Side-chain edits to a nanobody directed at ribosomal protein bS18

The site studied here, on the bacterial small ribosomal subunit protein bS18, posed a problem of mixed chemistry. Nonpolar side chains and exposed loop backbone lay among charged residues, so a binder had to cover an oily surface while accommodating the polar groups around it. All structures and binding outcomes described here came from computation, not measurement.

Target sequence: MNKMPTTPRKEAPRGRAKSRTECKVCEHDLMLTYKQPDELKRYMNKLGKILPRRASRLCAKHQRQLSREVKRARKMALLPYEVEP

Starting nanobody: QVQLQESGGGLVQAGGSLRLSCAKSGRLSSNYSMGWFRQAPGKEREFVAAINWSSGGTNYADSVKGRFTILRDKGMNTAYLQMNSLEPEDTAVYYCAAPELLNGRVPTEIFWGQGTQVTVSS

Predicted complex (target, then binder):
Amino acid sequence: MNKMPTTPRKEAPRGRAKSRTECKVCEHDLMLTYKQPDELKRYMNKLGKILPRRASRLCAKHQRQLSREVKRARKMALLPYEVEP
Amino acid sequence: QVQLQESGGGLVQAGGSLRLSCAKSGRLSSNYSMGWFRQAPGKEREFVAAINWSSGGTNYADSVKGRFTILRDKGMNTAYLQMNSLEPEDTAVYYCAAPELLNGRVPTEIFWGQGTQVTVSS
């Protein structure tokens, strides 16, 4: 039983299944929208900063969406801007 | 806690002007915008204008650009909405809004005033 030669030739497969499994927005079809600022706050820290991908655990697509929607919400006075410590 | 109190609403004829005020009391947070929203009967609440409290930068809904001006007075902790060239379609309850920053607790909600009625007659 040798599994290995499988060095990832099929390597093409990497990544996407992991992204959907790790990203809760993908996993549960959640919506990231400025119209629901309470949901966006889950991805912000106490200083008002948007969490980086490692902390948000979102895939790249949804991290970009998160960033866009948080910035929209800030401009519309629905979420705060960052503060300095 | 933050409290917002709107004033300045009323009845005005089309083409007229009103100035709304939103006084903020309570503990001040750092950098955020204050904004105005409005809701007409049977319609969804819509964004009108917002001003960045520290920089003074403004944003307006397309439907009010050129007619409405948002201003702030940091010394009085008050935002103003100068509404000119009013149209019957501007009739709505106008709400002031300000978000609060998280400080290690569950984020507080957006603070909303109680609203002030603006009625524009033909």
């Amino acid at each position: 039983m040798n599994k290995m030669p499988t060095t990832p030739r099929k390597e093409a497969p990497r990544g996407r299944a992991k992204s959907r499994t790790e990203c809760k927005v993908c996993e549960h079809d959640l919506m990231l929208t400025y119209k629901q600022p309470d949901e966006l706050k889950r991805y912000m820290n106490k200083l008002g900063k948007i969490l980086p991908r490692r902390a948000s655990r979102l895939c790249a697509k949804h991290q970009r969406q998160l960033s866009r929607e948080v910035k929209r919400a800030r401009k519309m006075a629905l979420l705060p801007y960052e503060v300095e410590p | 806690q933050v409290q917002l109190q709107e004033s300045g609403g009323g009845l005005v004829q089309a083409g007229g002007s009103l100035r709304l005020s939103c006084a903020k009391s309570g503990r001040l947070s750092s950098n955020y915008s204050m904004g105005w929203f409005r809701q007409a009967p049977g319609k969804e609440r819509e964004f009108v204008a917002a001003i960045n409290w520290s920089s003074g930068g403004t944003n307006y809904a397309d439907s009010v650009k050129g007619r409405f001006t948002i201003l702030r007075d940091k010394g009085m902790n008050t935002a103003y909405l100068q509404m000119n060239s009013l149209e019957p379609e501007d009739t709505a309850v106008y709400y002031c809004a300000a978000p609060e920053l998280l400080n290690g607790r569950v984020p507080t909600e957006i603070f909303w005033g109680q609203g002030t009625q603006v009625t524009v007659s033909s």

Numbering is sequential along each chain, rather than by an antibody scheme. In the starting model, the nanobody's CDR1 met target Ala77 and Tyr81, its CDR2 and framework covered Met76 and Leu78, and its CDR3 reached Lys41, Leu47, Ala77 to Pro80, and Val83. Each trial edited the template, meaning the best design up to that point, and was compared with it. Edited residues always belong to the binder.

Trial 1. The edits were Ser30 to Ala in CDR1, where the serine had no stable contact, and Ala50 to Phe in CDR2, where the alanine rested against target Met76. The variant came out behind in the prediction and could not be placed reliably on the target. A phenyl ring may have been too large for the space beside Met76, although neither edit was tested alone.

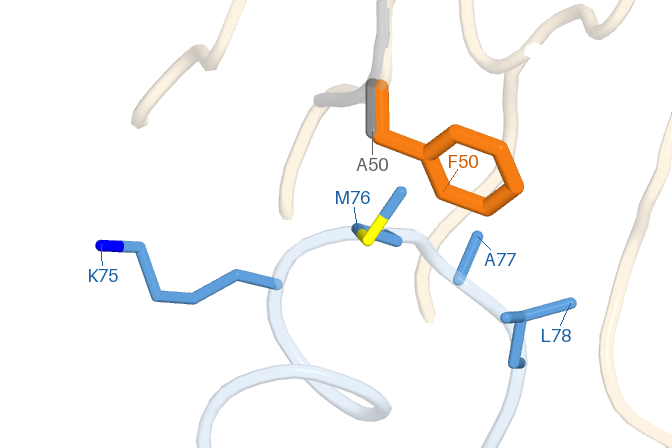
Ala50 to Phe, overlaid on the template's pose near target Met76 and Ala77, with the old side chain gray, the new one orange and target residues blue. These views use one predicted model apiece and draw its polar contacts as dashes; the text goes by what most predictions agree on, which may be fewer bonds.

Trial 2. This trial combined Asn31 to Leu and Tyr32 to Met in CDR1 with Ala98 to Pro and Glu109 to Arg in CDR3. Asn31 lay against target Tyr81 and shared a backbone hydrogen bond with it. Tyr32 grazed Tyr81, Glu109 grazed target Lys41, and Ala98 had no regular partner. The set was predicted to weaken binding, and its pose was uncertain. Disturbing CDR1 beside Tyr81 or constraining the base of CDR3 could each have contributed.

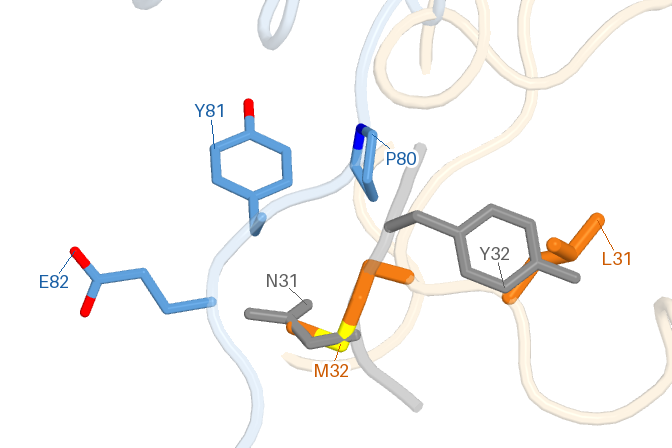
Asn31 to Leu and Tyr32 to Met, overlaid on the template's pose beside target Pro80, Tyr81 and Glu82.

Trial 3. Gly35 to Ser in CDR1 accompanied Leu102 to Phe, Gly104 to Ala and Thr108 to Val in CDR3. The glycines lightly touched target Ala77 and Lys46, respectively, Leu102 had no stable contact, and Thr108 hydrogen-bonded to target Lys41 through the backbone. In the prediction this variant came out behind, with no dependable pose. Replacing either glycine might have crowded the interface, but the effects could not be separated.

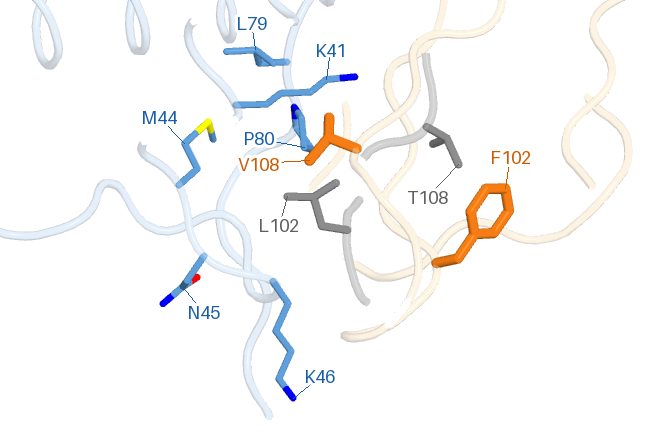
Thr108 to Val and Leu102 to Phe, overlaid on the template's pose near target Lys41, Met44 and Lys46.

Trial 4. Gly35 to Ala was made alone, at the edge of contact with target Ala77. It was predicted to weaken binding, and the model no longer settled on a pose. Apparently even a methyl group was too much here, so the serine at this position may have contributed to the result of trial 3.

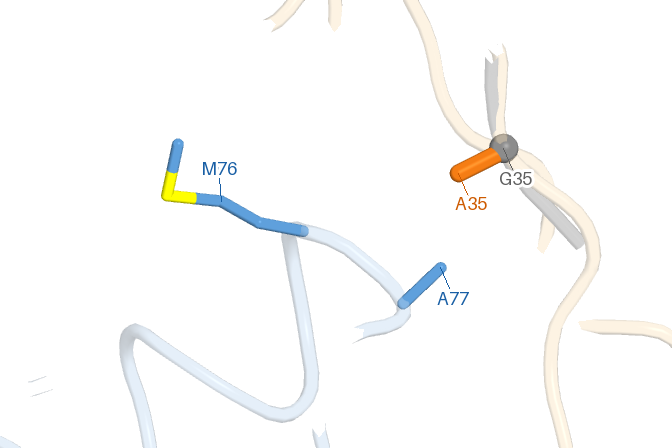
Gly35 to Ala, overlaid on the template's pose next to target Met76 and Ala77.

Trial 5. Leu102 to Phe replaced a CDR3 side chain that had no persistent contact. The variant came out ahead in the prediction and became the template. The phenylalanine also lacked a steady partner in this model, but the binder's framework Trp112 now lay against target Leu78. The benefit may have been indirect, through a shift in how CDR3 sat.

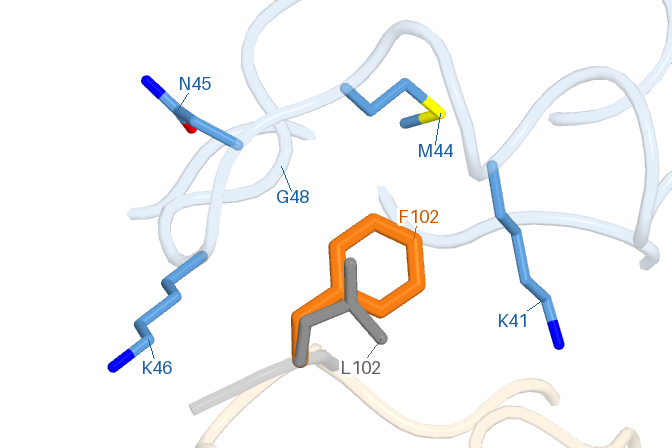
Leu102 to Phe, shown with target Asn45, Lys46 and Gly48.

Trial 6. The edits were Ser33 to Asn, Pro99 to Leu, Leu101 to Glu and Glu109 to Arg. Ser33 contacted target Ala77, Pro99 fitted against Ala77, Leu79 and Pro80, and Leu101 met Pro80. Glu109 lay near the like-charged target Asp38. Together the edits were predicted to weaken binding greatly, leaving no credible pose. Any relief of repulsion at Asp38 was probably outweighed by altering three packed residues, one of them to a charged side chain.

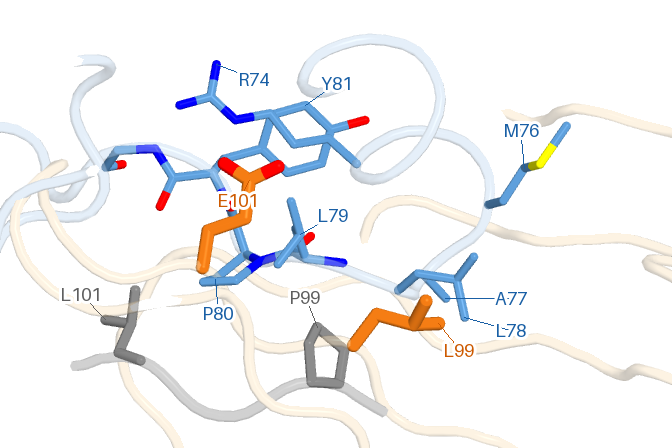
Pro99 to Leu and Leu101 to Glu, overlaid on the template's pose along target Ala77 to Tyr81.

Trial 7. Asn52 to Arg in CDR2 was paired with Thr108 to Ile in CDR3. Asn52 only brushed target Tyr81, while Thr108 lay against target Lys41 and held the backbone hydrogen bond to it. The pair was predicted to strengthen binding, and both edits were carried forward. Arg52 now rested on Tyr81, and Ile108 kept the Lys41 interactions while reaching target Met44 and Pro80. Arginine's flat guanidinium group suits an aromatic neighbour, and isoleucine offers more nonpolar surface than threonine, so either or both may have helped.

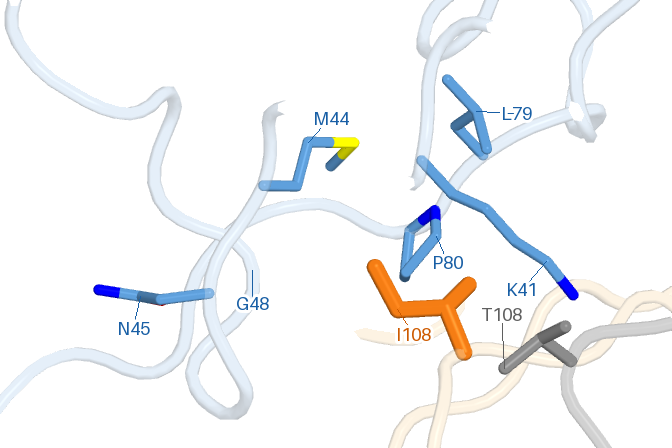
Thr108 to Ile, shown with target Lys41, Met44 and Pro80.

Trial 8. Ser33 to Val and Ala97 to Trp changed two small residues near target Ala77, the first in direct contact and the second at its fringe. The design came out far behind in the prediction and had no reliable placement. There was probably too little room around Ala77 for the added bulk, particularly an indole ring.

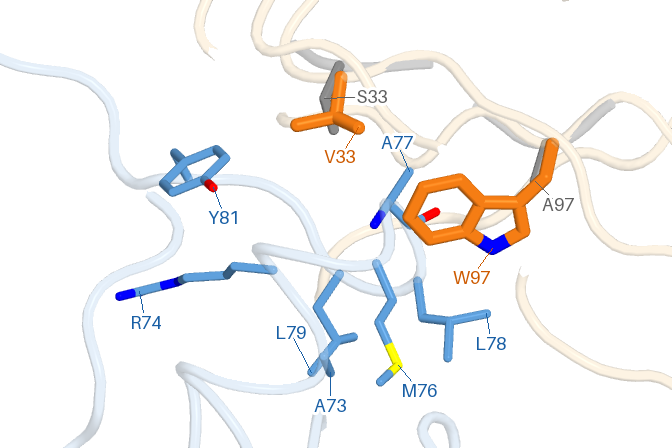
Ala97 to Trp and Ser33 to Val, overlaid on the template's pose around target Met76, Ala77 and Leu78.

Trial 9. Gly57 to Ile altered a CDR2 position without stable contacts, and Ile110 to Leu altered a CDR3 residue touching target Pro37 and Leu78. The prediction put this variant ahead, and it became the template. Ile57 found no partner, and Leu110 retained only Leu78. Leucine's branching may have fitted better there, but the contacts did not explain the gain.

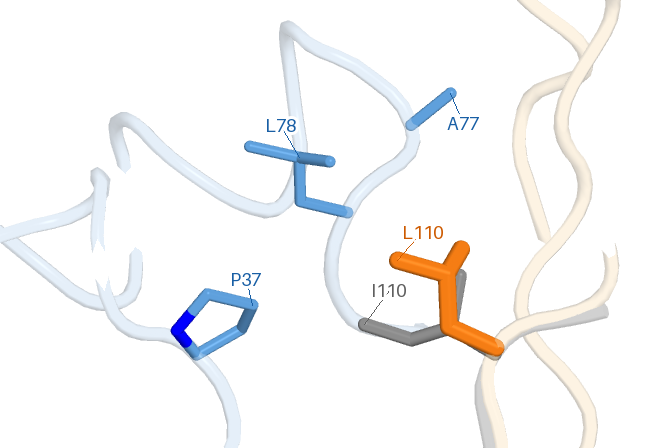
Ile110 to Leu, shown with target Pro37, Ala77 and Leu78.

Trial 10. The edits were Arg52 to Ser and Phe102 to Leu. Arg52 lay on target Tyr81, and Phe102 had by now settled against target Leu47 and Val83. The combination was predicted to weaken binding sharply. Neither replacement kept a stable contact, presumably because the smaller side chains fell short of these surfaces.

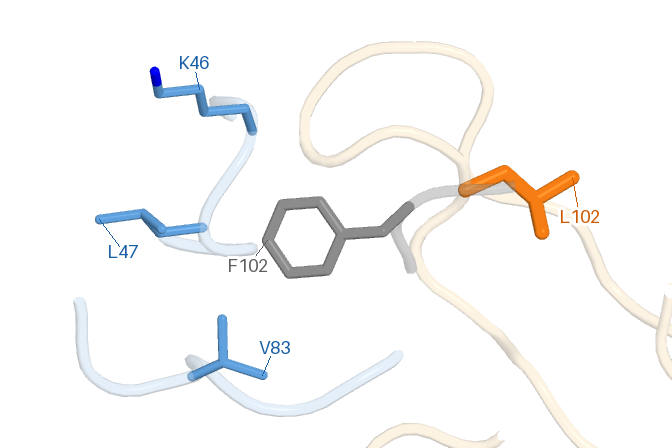
Phe102 to Leu, shown with target Lys46, Leu47 and Val83.

Trial 11. Phe102 to Leu was made alone, at the contact with target Leu47 and Val83. It came out behind in the prediction, though by less than the pair in trial 10. Leucine again failed to engage either residue. The comparison suggested that the ring was useful in this template and that losing Arg52 had carried a cost of its own.

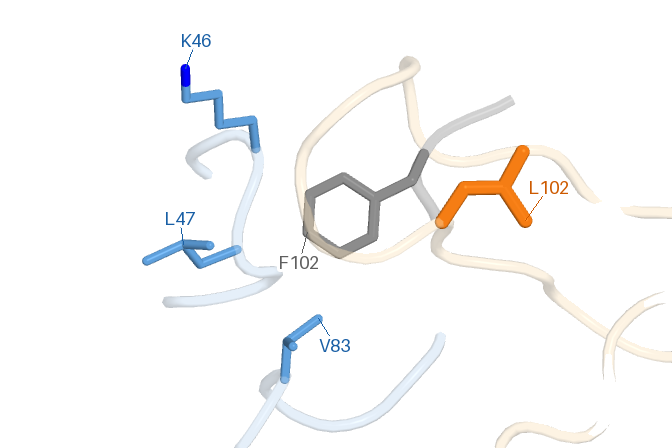
Phe102 to Leu as a single edit, beside target Leu47 and Val83.

Trial 12. Gly35 to Pro changed the residue that skimmed target Ala77. Binding was predicted to weaken greatly, and no pose was well supported. Proline adds bulk, restricts the backbone and removes an amide hydrogen. Together with the serine and alanine variants, this suggested that the position had room only for glycine.

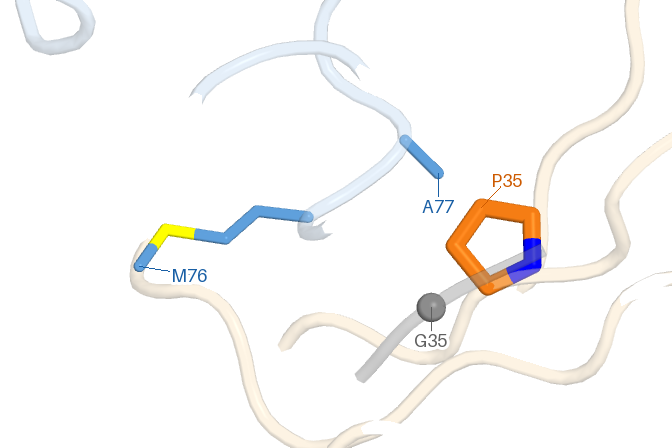
Gly35 to Pro, shown with target Met76 and Ala77.

Trial 13. Tyr32 to Arg was combined with Leu101 to Glu, Phe102 to Tyr and Val106 to Ile. Tyr32 grazed target Tyr81, and Val106 had no regular contact. Leu101 and Phe102 both covered target Leu47 and Val83, with Leu101 also meeting Pro80. This variant came out far behind in the prediction, its pose unresolved. As in trial 6, a carboxylate facing a nonpolar patch was a plausible cause, although that edit was never isolated.

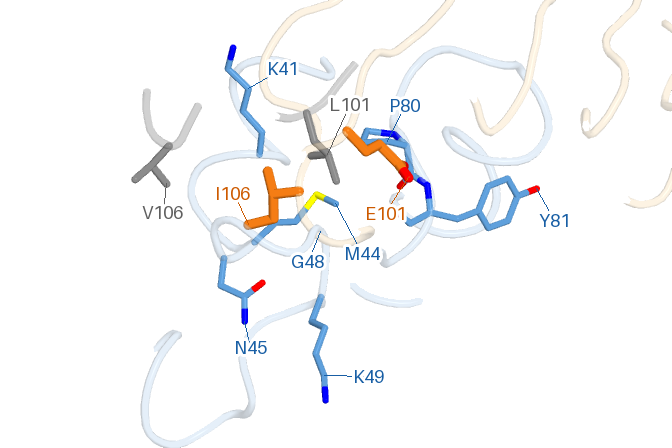
Leu101 to Glu and Val106 to Ile, overlaid on the template's pose near target Lys41, Gly48 and Pro80.

Trial 14. Asn103 to Ser and Val106 to Asp changed two CDR3 residues that had no steady partners. The variant came out about level in the prediction, and the template was retained. Ser103 remained unengaged, while Asp106 formed a salt bridge with target Lys41. An exposed ion pair may do little more than repay the cost of displacing water from its charges.

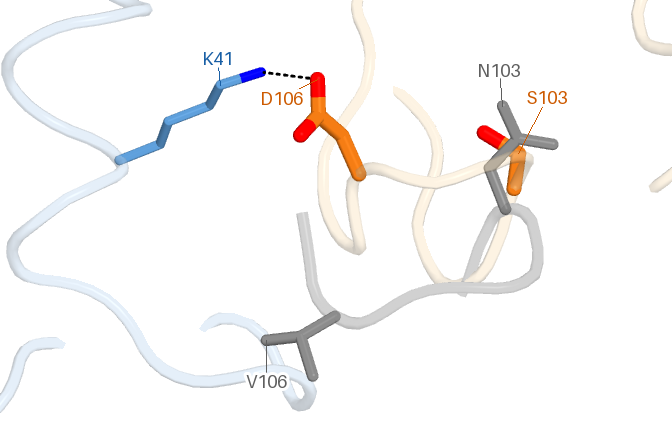
Val106 to Asp and Asn103 to Ser near target Lys41, with the template overlaid on the variant's pose.

Trial 15. Pro99 to Glu replaced the CDR3 residue nestled against target Ala77, Leu78, Leu79 and Pro80. This single edit was predicted to weaken binding severely, and the complex could not be modelled with confidence. The compact, rigid ring probably both fitted this nonpolar stretch and shaped CDR3. Neither glutamate nor the leucine of trial 6 would be expected to do both.

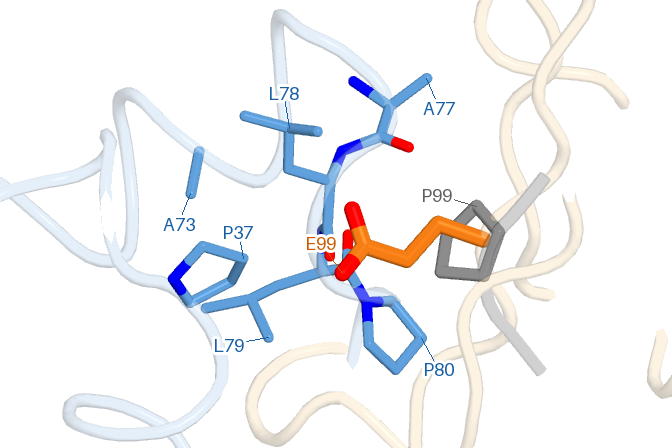
Pro99 to Glu, overlaid on the template's pose against target Ala77 to Pro80.

Trial 16. Met34 to Phe in CDR1 was paired with Leu110 to His in CDR3. Met34 lightly touched target Ala77, and Leu110 lay against target Leu78. The result came out behind in the prediction. Phe34 remained marginal, while His110 kept the Leu78 contact and added a hydrogen bond to its backbone. However, the binder's Ile108 lost its packing against target Lys41, Met44 and Pro80, which probably cost more than the new bond supplied.

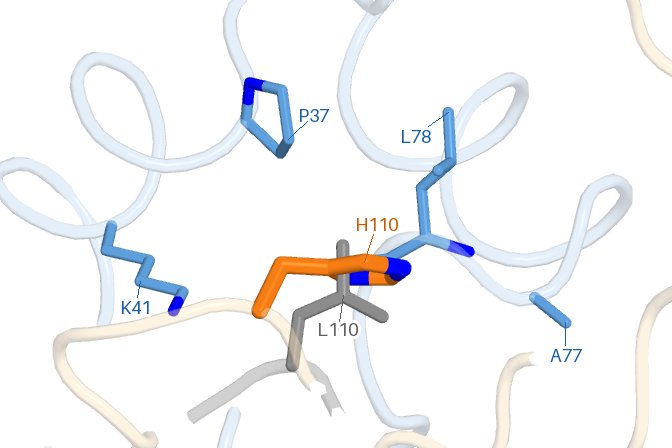
Leu110 to His, shown with target Pro37, Lys41 and Leu78.

Trial 17. The edits were Ser29 to Leu in CDR1, Ser55 to Thr in CDR2, and Phe102 to Leu and Val106 to Asp in CDR3. Of the old residues, only Phe102 had stable contacts, with target Leu47 and Val83. The set was predicted to strengthen binding and was adopted. Leu29, Thr55 and Leu102 had no steady partners, but Asp106 formed the salt bridge with target Lys41. Elsewhere, the binder's Asn31 gained contact with target Glu82, and its Asn59 hydrogen-bonded to the backbone of target Lys75. Phe102 to Leu had come out behind alone, and Val106 to Asp had been part of a neutral pair, so no single edit could be credited. The combination may have seated the binder slightly differently.

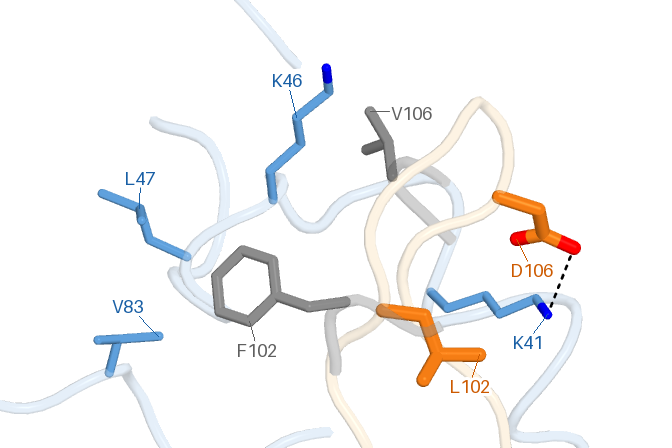
Phe102 to Leu and Val106 to Asp, shown with target Lys41, Leu47 and Val83.

The design from trial 17 was the best overall. It came out far ahead of the starting nanobody in the prediction, with a confidently modelled interface. It carried Leu29, Arg52, Thr55, Ile57, Asp106, Ile108 and Leu110, while position 102 had returned to leucine.

Final nanobody: QVQLQESGGGLVQAGGSLRLSCAKSGRLLSNYSMGWFRQAPGKEREFVAAIRWSTGITNYADSVKGRFTILRDKGMNTAYLQMNSLEPEDTAVYYCAAPELLNGRDPIELFWGQGTQVTVSS

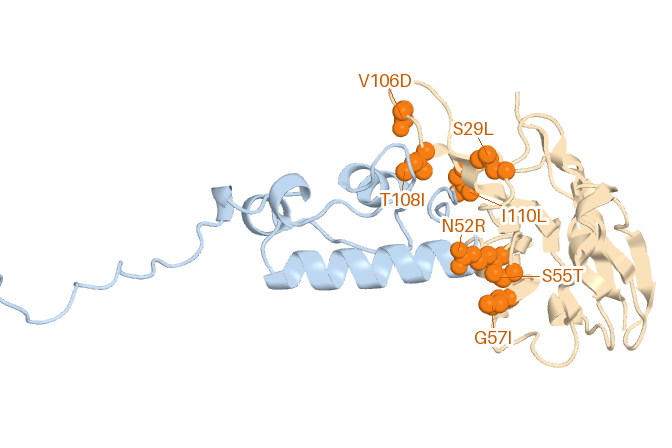
The final complex, with the target pale blue, the binder pale orange and the side chains that differ from the start as orange spheres.

Overall, the predictions favored close nonpolar cover of target Met76 to Pro80. In the binder, Phe47 and Ala50 met Met76, while Phe37, Leu110 and Trp112 surrounded Leu78, and Pro99 spanned Ala77 to Pro80. Binder positions 101 and 108 suited aliphatic side chains, with Leu101 against target Leu47, Pro80 and Val83, and Ile108 against target Lys41, Met44 and Pro80. A long side chain such as the binder's Arg52 was favored at target Tyr81, whereas the value of an aromatic ring at position 102 appeared to depend on the other edits.

Polar contacts lay around this core: the binder's Asn31 and Asn59 bonded to the target backbone at Glu82 and Lys75, and Asp106 and the backbone of Ile108 engaged target Lys41. The predictions argued most directly against replacing the binder's Gly35 or putting a charge in place of Pro99. On the weaker evidence of combined edits, they also disfavored a charge at position 101, extra bulk at positions 33, 50 and 97, and a new hydrogen bond gained at the expense of nonpolar packing.